A nanobody against a DUF4156 domain-containing protein

The binder, a nanobody, covers a surface made mostly of β-strands, with adjoining loops and a short helical turn. Valines and an alanine lie there among glutamines and acidic side chains. The target is a DUF4156 domain-containing protein from Roseobacteraceae, and the sequence may represent just one of its domains. All structures here are models, and all effects on binding are predicted from them rather than measured.

Target sequence: MKLAVAGVVALGVLAGCTDSQNRIAFDGQYFRTKVSKVDKQRHVFTVRIRDVARSLDGAREAGRHAGVSYCVENYGSSKITWAVGPDTPPEELQIVDNTLVFQGVCPQL

Starting nanobody: EVQLVESGGGVVQPGGSLRLSCVASRIPVRIHTMAWYRQTPGNQRDWLATIFVGGSTRYADSVKGRFTVSRDNAKNTVYLQMNSLRPEDTALYYCRDALLGYWGQGTLVTVSS

In silico complex, binder last:
Amino acid sequence: MKLAVAGVVALGVLAGCTDSQNRIAFDGQYFRTKVSKVDKQRHVFTVRIRDVARSLDGAREAGRHAGVSYCVENYGSSKITWAVGPDTPPEELQIVDNTLVFQGVCPQL
Amino acid sequence: EVQLVESGGGVVQPGGSLRLSCVASRIPVRIHTMAWYRQTPGNQRDWLATIFVGGSTRYADSVKGRFTVSRDNAKNTVYLQMNSLRPEDTALYYCRDALLGYWGQGTLVTVSS
């Protein structure tokens, strides 16, 4: 067995090193997001998207993705009702200290 | 079921003030995004103000500086303080739970000389 074959396995590590985070860009930017449940109601959540000044459109899509991921993981569905969310008109958005904040509810099955 | 009951509407002269109340049942206003809208006959409901979880607020340009949204968590009530009222503020005013999509029945505000 040549080291070149082991090198192919190490290429998985190399690709992992460069793409180990497997981050998703939105409008060419990366955003830190946090999803939190509201009180004891796990189906009601907030999304905080930091560094919104990088791109508002990107931050909106990062927040959509975070909310969808949360509801799929916890409720098996991507159908979200947003109180304030990725399609809310810009003037109605909550932006505080370069952080965009959404509130939504996951579907109940 | 969730109910939102607005009150405090009435007839007032231009330049006057009114405070609207929205008493909520079966939802905690503390952790729901809550909003005020108004509607004139034949038109869509216009967004006026939102109070978010955590207490930050946003206002439509037409009311910014004149209207203030607030809430009292102990009374489970959202308020709209309306100052410097104008005839064009005449409308039916609605409270909304933006999270669950519920509307109140509205309270009428008439601003006339």

Residues are numbered sequentially along each chain, without an antibody numbering scheme. Every mutation is in the binder, and each mutant is built on and compared with the running best, initially the starting nanobody.

1. S56Y is predicted to boost binding. In CDR2, Ser56 hydrogen-bonds to the target's Gln94, whereas Tyr56 lies against both Gln94 and Val96. Covering more of this strand may repay the lost bond, although a polar contact could be another workable solution. The mutation is carried forward.

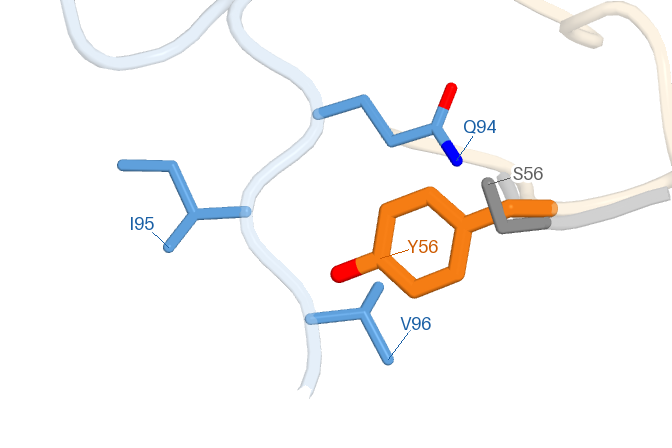
S56Y beside target Gln94, Ile95 and Val96, with the old side chain gray, the new one orange and the target's residues blue. In every panel, a dashed line is a polar contact in that particular model; the discussion ignores those that don't recur across predictions.

2. Y56I+L99A ranks far worse, and the model cannot place this mutant reliably. It removes the ring at binder position 56 and truncates Leu99 of CDR3, which rests against the target's Val44, Ala83, Gln103, Gly104 and Val105. Alanine would probably leave that patch uncovered, but the two effects cannot be separated.

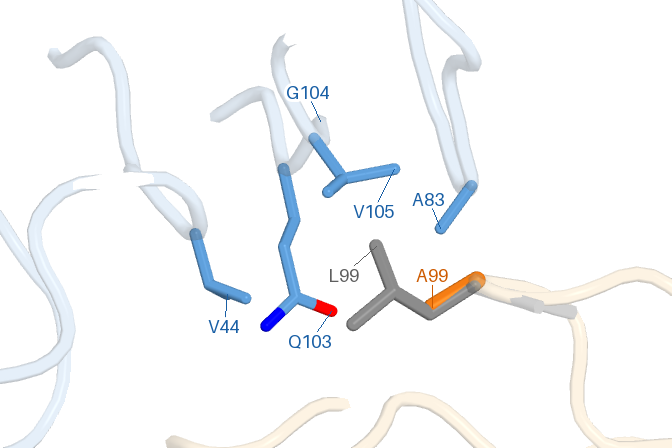
L99A, laid onto the earlier design's pose, near target Val44, Ala83, Gln103, Gly104 and Val105.

3. R30Y+A98V scores far below the running best. Arg30 in CDR1 forms a salt bridge with the target's Asp39, and Ala98 in CDR3 touches the target's Ala83. Tyrosine removes the charge and valine adds a branch near the backbone, but with no dependable pose, neither can be singled out.

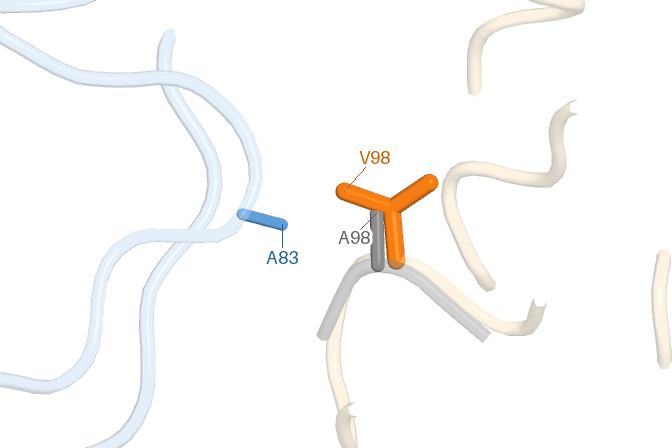
A98V next to target Ala83.

4. L99T is predicted to diminish binding sharply. Thr99 touches and hydrogen-bonds to the target's Gln103 but loses leucine's contacts with Val44, Ala83, Gly104 and Val105. A short polar side chain appears to be a poor substitute on this largely nonpolar patch.

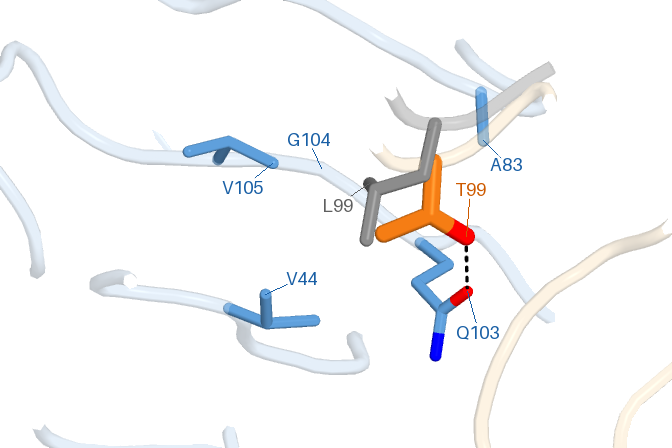
L99T with target Val44, Ala83, Gln103, Gly104 and Val105.

5. V29I+T33V is predicted to be very harmful, and its binding mode is uncertain. Both positions are in CDR1: Val29 has no persistent target contact, while Thr33 makes backbone and side-chain hydrogen bonds with the target's Gln103. Valine keeps threonine's shape without its hydroxyl, a plausible cause, though Ile29 might also disturb the loop.

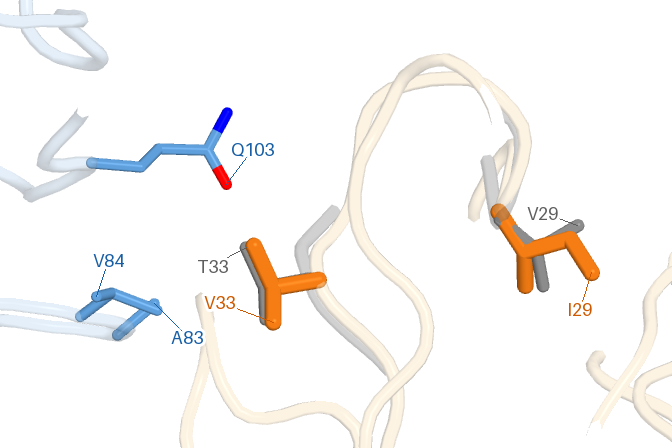
V29I+T33V, shown with target Ala83, Val84 and Gln103.

6. With A98K, the nanobody is predicted to bind more tightly. Lys98 preserves alanine's contact with the target's Ala83 and adds a salt bridge to Glu92, while the binder's Thr33 now touches target Val84. Lysine seems suited to both tasks, with a slender hydrocarbon stem for the strand and a positive tip for the acidic helical turn. This mutant becomes the running best.

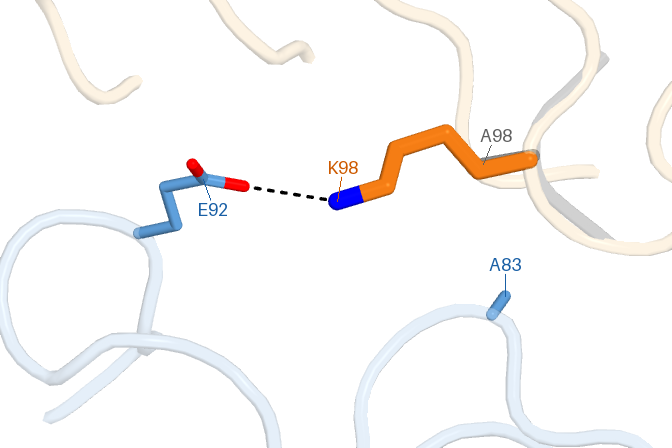
A98K with target Ala83 and Glu92.

7. G54D ranks about level with the running best. Gly54 in CDR2 has no lasting contact, and Asp54 adds a hydrogen bond to the target's Gln94. The bond may only offset the cost of drawing water away from a carboxylate. Glycine stays.

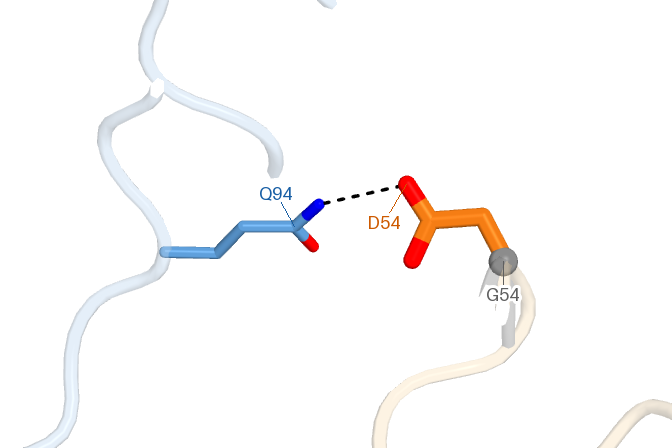
G54D beside target Gln94.

8. H32Y is predicted to bind much more weakly. His32 in CDR1 only grazes the target's Gln103, and Tyr32 does little more at Gln41 and Gln103. The neighbouring Thr33 loses its contact with target Val84, but so small a change hardly explains the penalty.

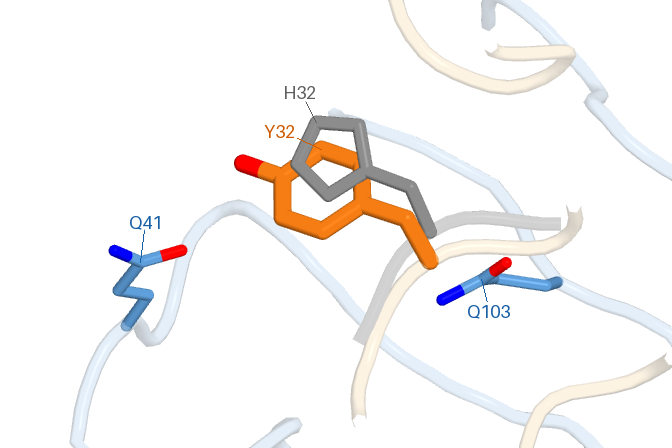
H32Y near target Gln41 and Gln103.

9. K98Y scores far below the running best and yields no trustworthy pose. Tyrosine cannot replace lysine's salt bridge to the target's Glu92. Since uncharged alanine was accommodated here, the ring may also be too bulky beside target Ala83.

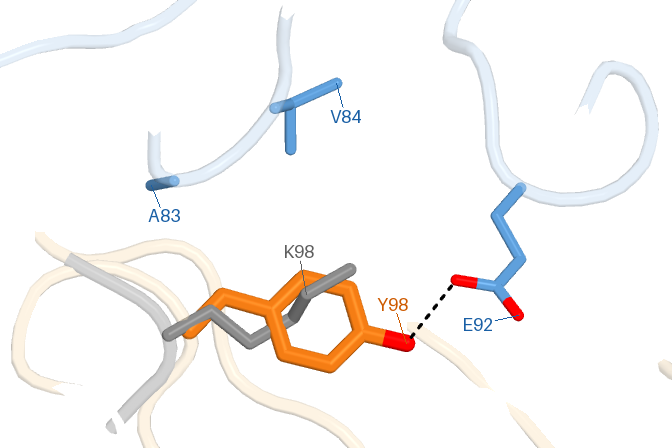
K98Y with target Ala83, Val84 and Glu92.

10. H32Y+V53I ranks worse. Tyr32 again skims the target's Gln41 and Gln103, and the binder's Thr33 again loses target Val84. In CDR2, Val53 scarcely reaches target Gln103, whereas Ile53 rests on Val38 and Thr46. The penalty is smaller than for H32Y alone, suggesting that isoleucine partly compensates.

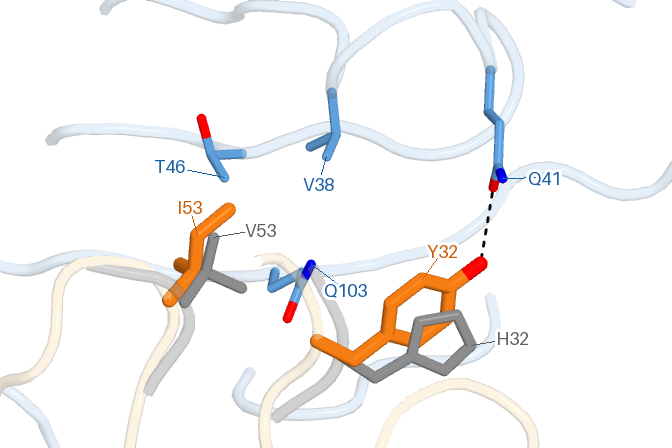
H32Y+V53I among target Val38, Gln41, Thr46 and Gln103.

11. L99W is predicted to diminish binding greatly. No reliable pose emerges to show its contacts. The rigid indole is probably too large for the space leucine occupies between the target's Val44, Ala83 and Val105.

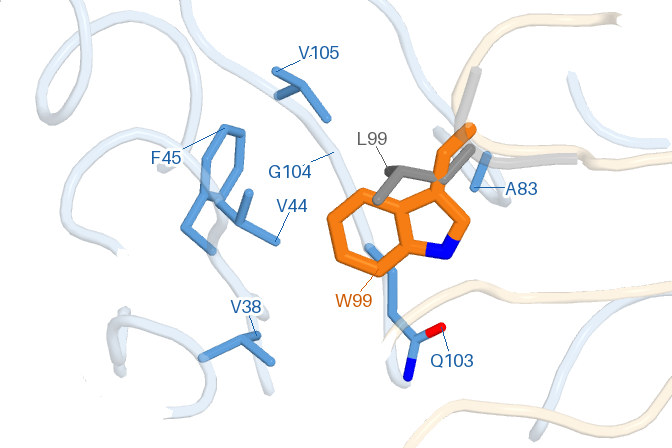
L99W with target Val38, Val44, Phe45, Ala83, Gln103, Gly104 and Val105.

12. V53I+G54D is predicted to be helpful. Ile53 trades valine's glancing contact with target Gln103 for nonpolar packing on Val38, and Asp54 bonds to target Gln94, which glycine did not. Because G54D alone was neutral, the gain probably comes from isoleucine's longer reach, alone or in concert with aspartate. Both mutations join the running best.

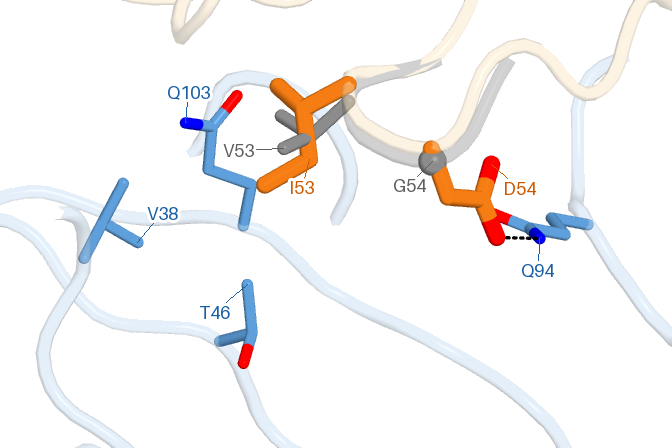
V53I+G54D with target Val38, Thr46, Gln94 and Gln103.

13. H32Y, made on this new background, ranks far worse. Histidine and tyrosine each just brush the target's Gln103, and no other contact is lost, so the contacts do not explain the result. The larger ring may affect how CDR1 itself is held.

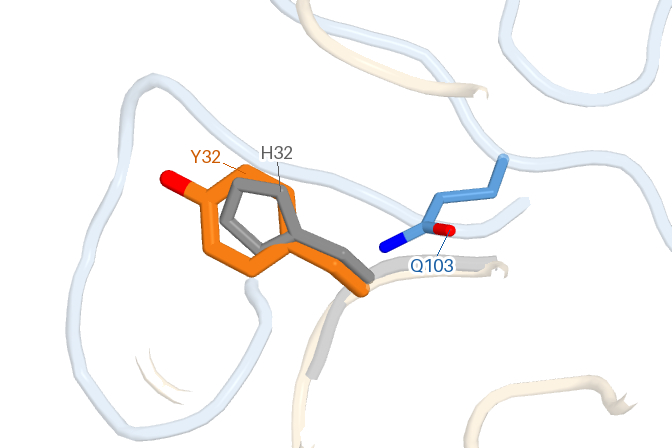
H32Y beside target Gln103.

14. R58N is predicted to be harmless, with no clear gain. Arg58 in CDR2 hydrogen-bonds to the backbone of the target's Glu91 and Leu93 and leans on Glu91. Asn58 keeps the bonds without the packing, suggesting that a neutral hydrogen-bond donor suffices. Arginine is retained.

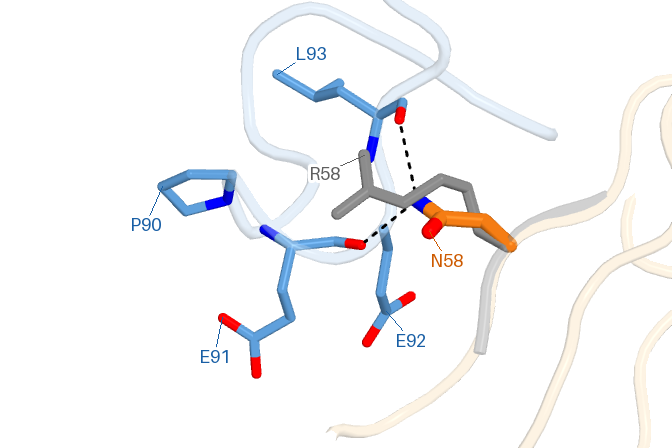
R58N with target Pro90, Glu91, Glu92 and Leu93.

15. For H32Y+R58N, predicted binding is much weaker. Asn58 again keeps the bonds to the backbone of target Glu91 and Leu93, and Tyr32, like histidine, hardly meets target Gln103. The single mutants point to H32Y as the cause, although its contacts do not show why.

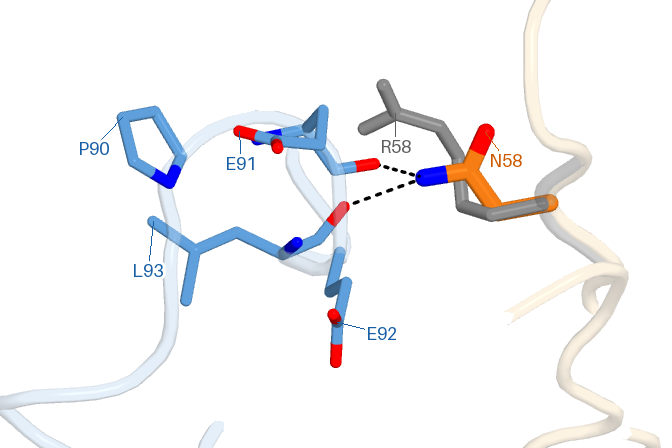
R58N beside target Pro90, Glu91, Glu92 and Leu93.

16. L99Q scores below the running best. Gln99 still touches the target's Ala83 and Val105 and hydrogen-bonds to Gln103 and the backbone of Thr81, while the binder's Ile53 gains contact with Gln103. Leucine's packing on target Val44, Gln103 and Gly104 is lost. Glutamine's length may let it fare better than threonine, but its polar bonds apparently cannot replace a close nonpolar fit.

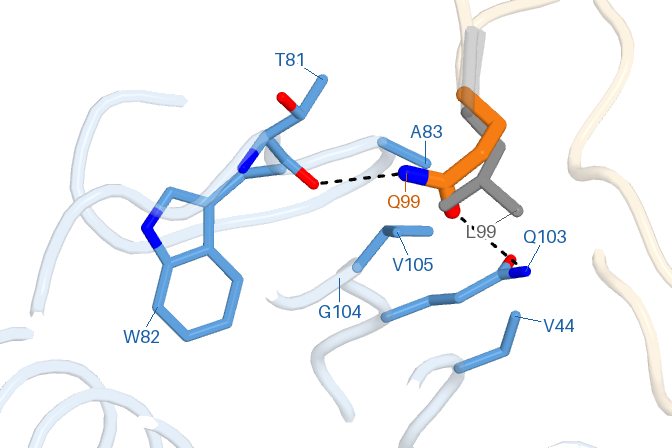
L99Q with target Val44, Thr81, Trp82, Ala83, Gln103, Gly104 and Val105.

17. R30K leaves predicted binding essentially unchanged. Lys30 keeps the positive charge but not arginine's salt bridge to the target's Asp39, and the binder's Ile31 also loses touch with Asp39. That loop contact therefore seems to contribute little. Arg30 remains.

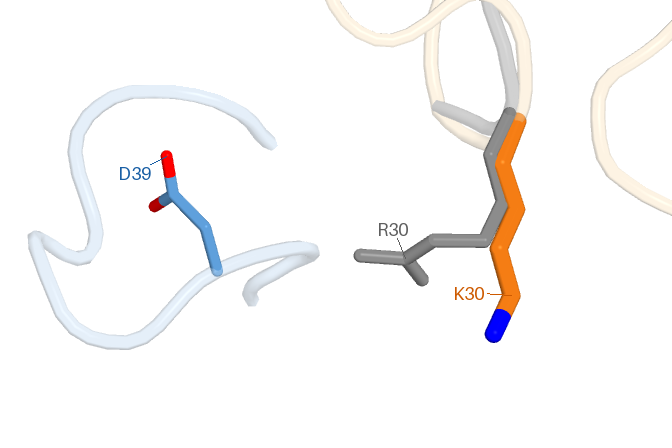
R30K near target Asp39.

18. L99I is predicted to be very harmful. Ile99 keeps contact with the target's Ala83, Gln103 and Val105 but misses Val44 and Gly104. The two side chains are isomers, so shape is the likely explanation: isoleucine, like threonine, branches close to the backbone, while leucine branches one carbon farther out.

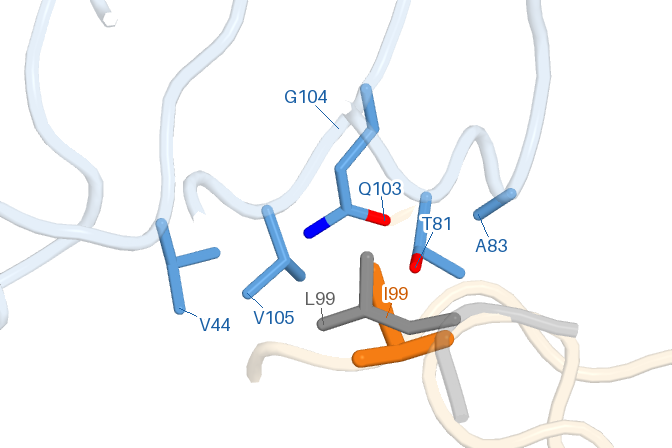
L99I with target Val44, Thr81, Ala83, Gln103, Gly104 and Val105.

19. Y56D ranks about the same as the running best. Asp56 exchanges tyrosine's packing on target Gln94 and Val96 for a hydrogen bond to Gln94. The binder's Arg58 also lets go of target Glu91 and bonds to the backbone of Ile95. These changes appear to balance, so a ring is not essential in this background. Tyr56 is kept.

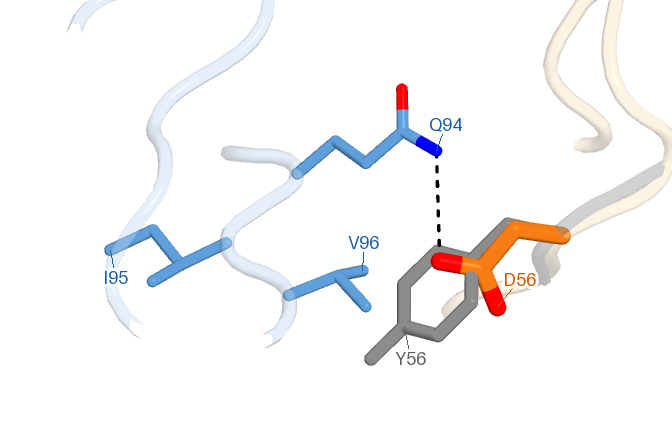
Y56D beside target Gln94, Ile95 and Val96.

The best design overall is mutant 12, which carries V53I+G54D+S56Y+A98K. It ranks far better than the starting nanobody, and its interface is modelled with confidence.

Final nanobody: EVQLVESGGGVVQPGGSLRLSCVASRIPVRIHTMAWYRQTPGNQRDWLATIFIDGYTRYADSVKGRFTVSRDNAKNTVYLQMNSLRPEDTALYYCRDKLLGYWGQGTLVTVSS

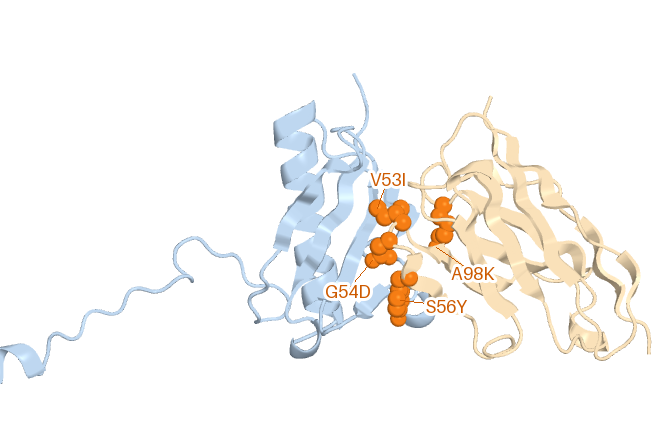
The final complex, with the target pale blue, the binder pale orange and the side chains that differ from the start as orange spheres.

The predictions favor, above all, leucine at binder position 99, fitted against the target's Val44, Ala83 and Gln103 to Val105. Smaller, polar, β-branched and aromatic replacements all fare worse. Next to it, position 98 does best with lysine, which spans target Ala83 and Glu92. The binder's Ile31 and Thr33 hydrogen-bond to target Gln103, and its Trp47 and Phe52 cover Glu91, Glu92, Val84 and Gln94. These contacts are worth preserving, though none is tested in isolation.

In CDR2, the models favor isoleucine at 53 against target Val38, here paired with Asp54, and either tyrosine or aspartate at 56 beside target Gln94. Position 58 accepts arginine or asparagine as a donor to the target's backbone, and position 30 accepts arginine or lysine. The changes to avoid are tyrosine at 32 or 98 and any trade of Leu99's close fit for extra hydrogen bonds.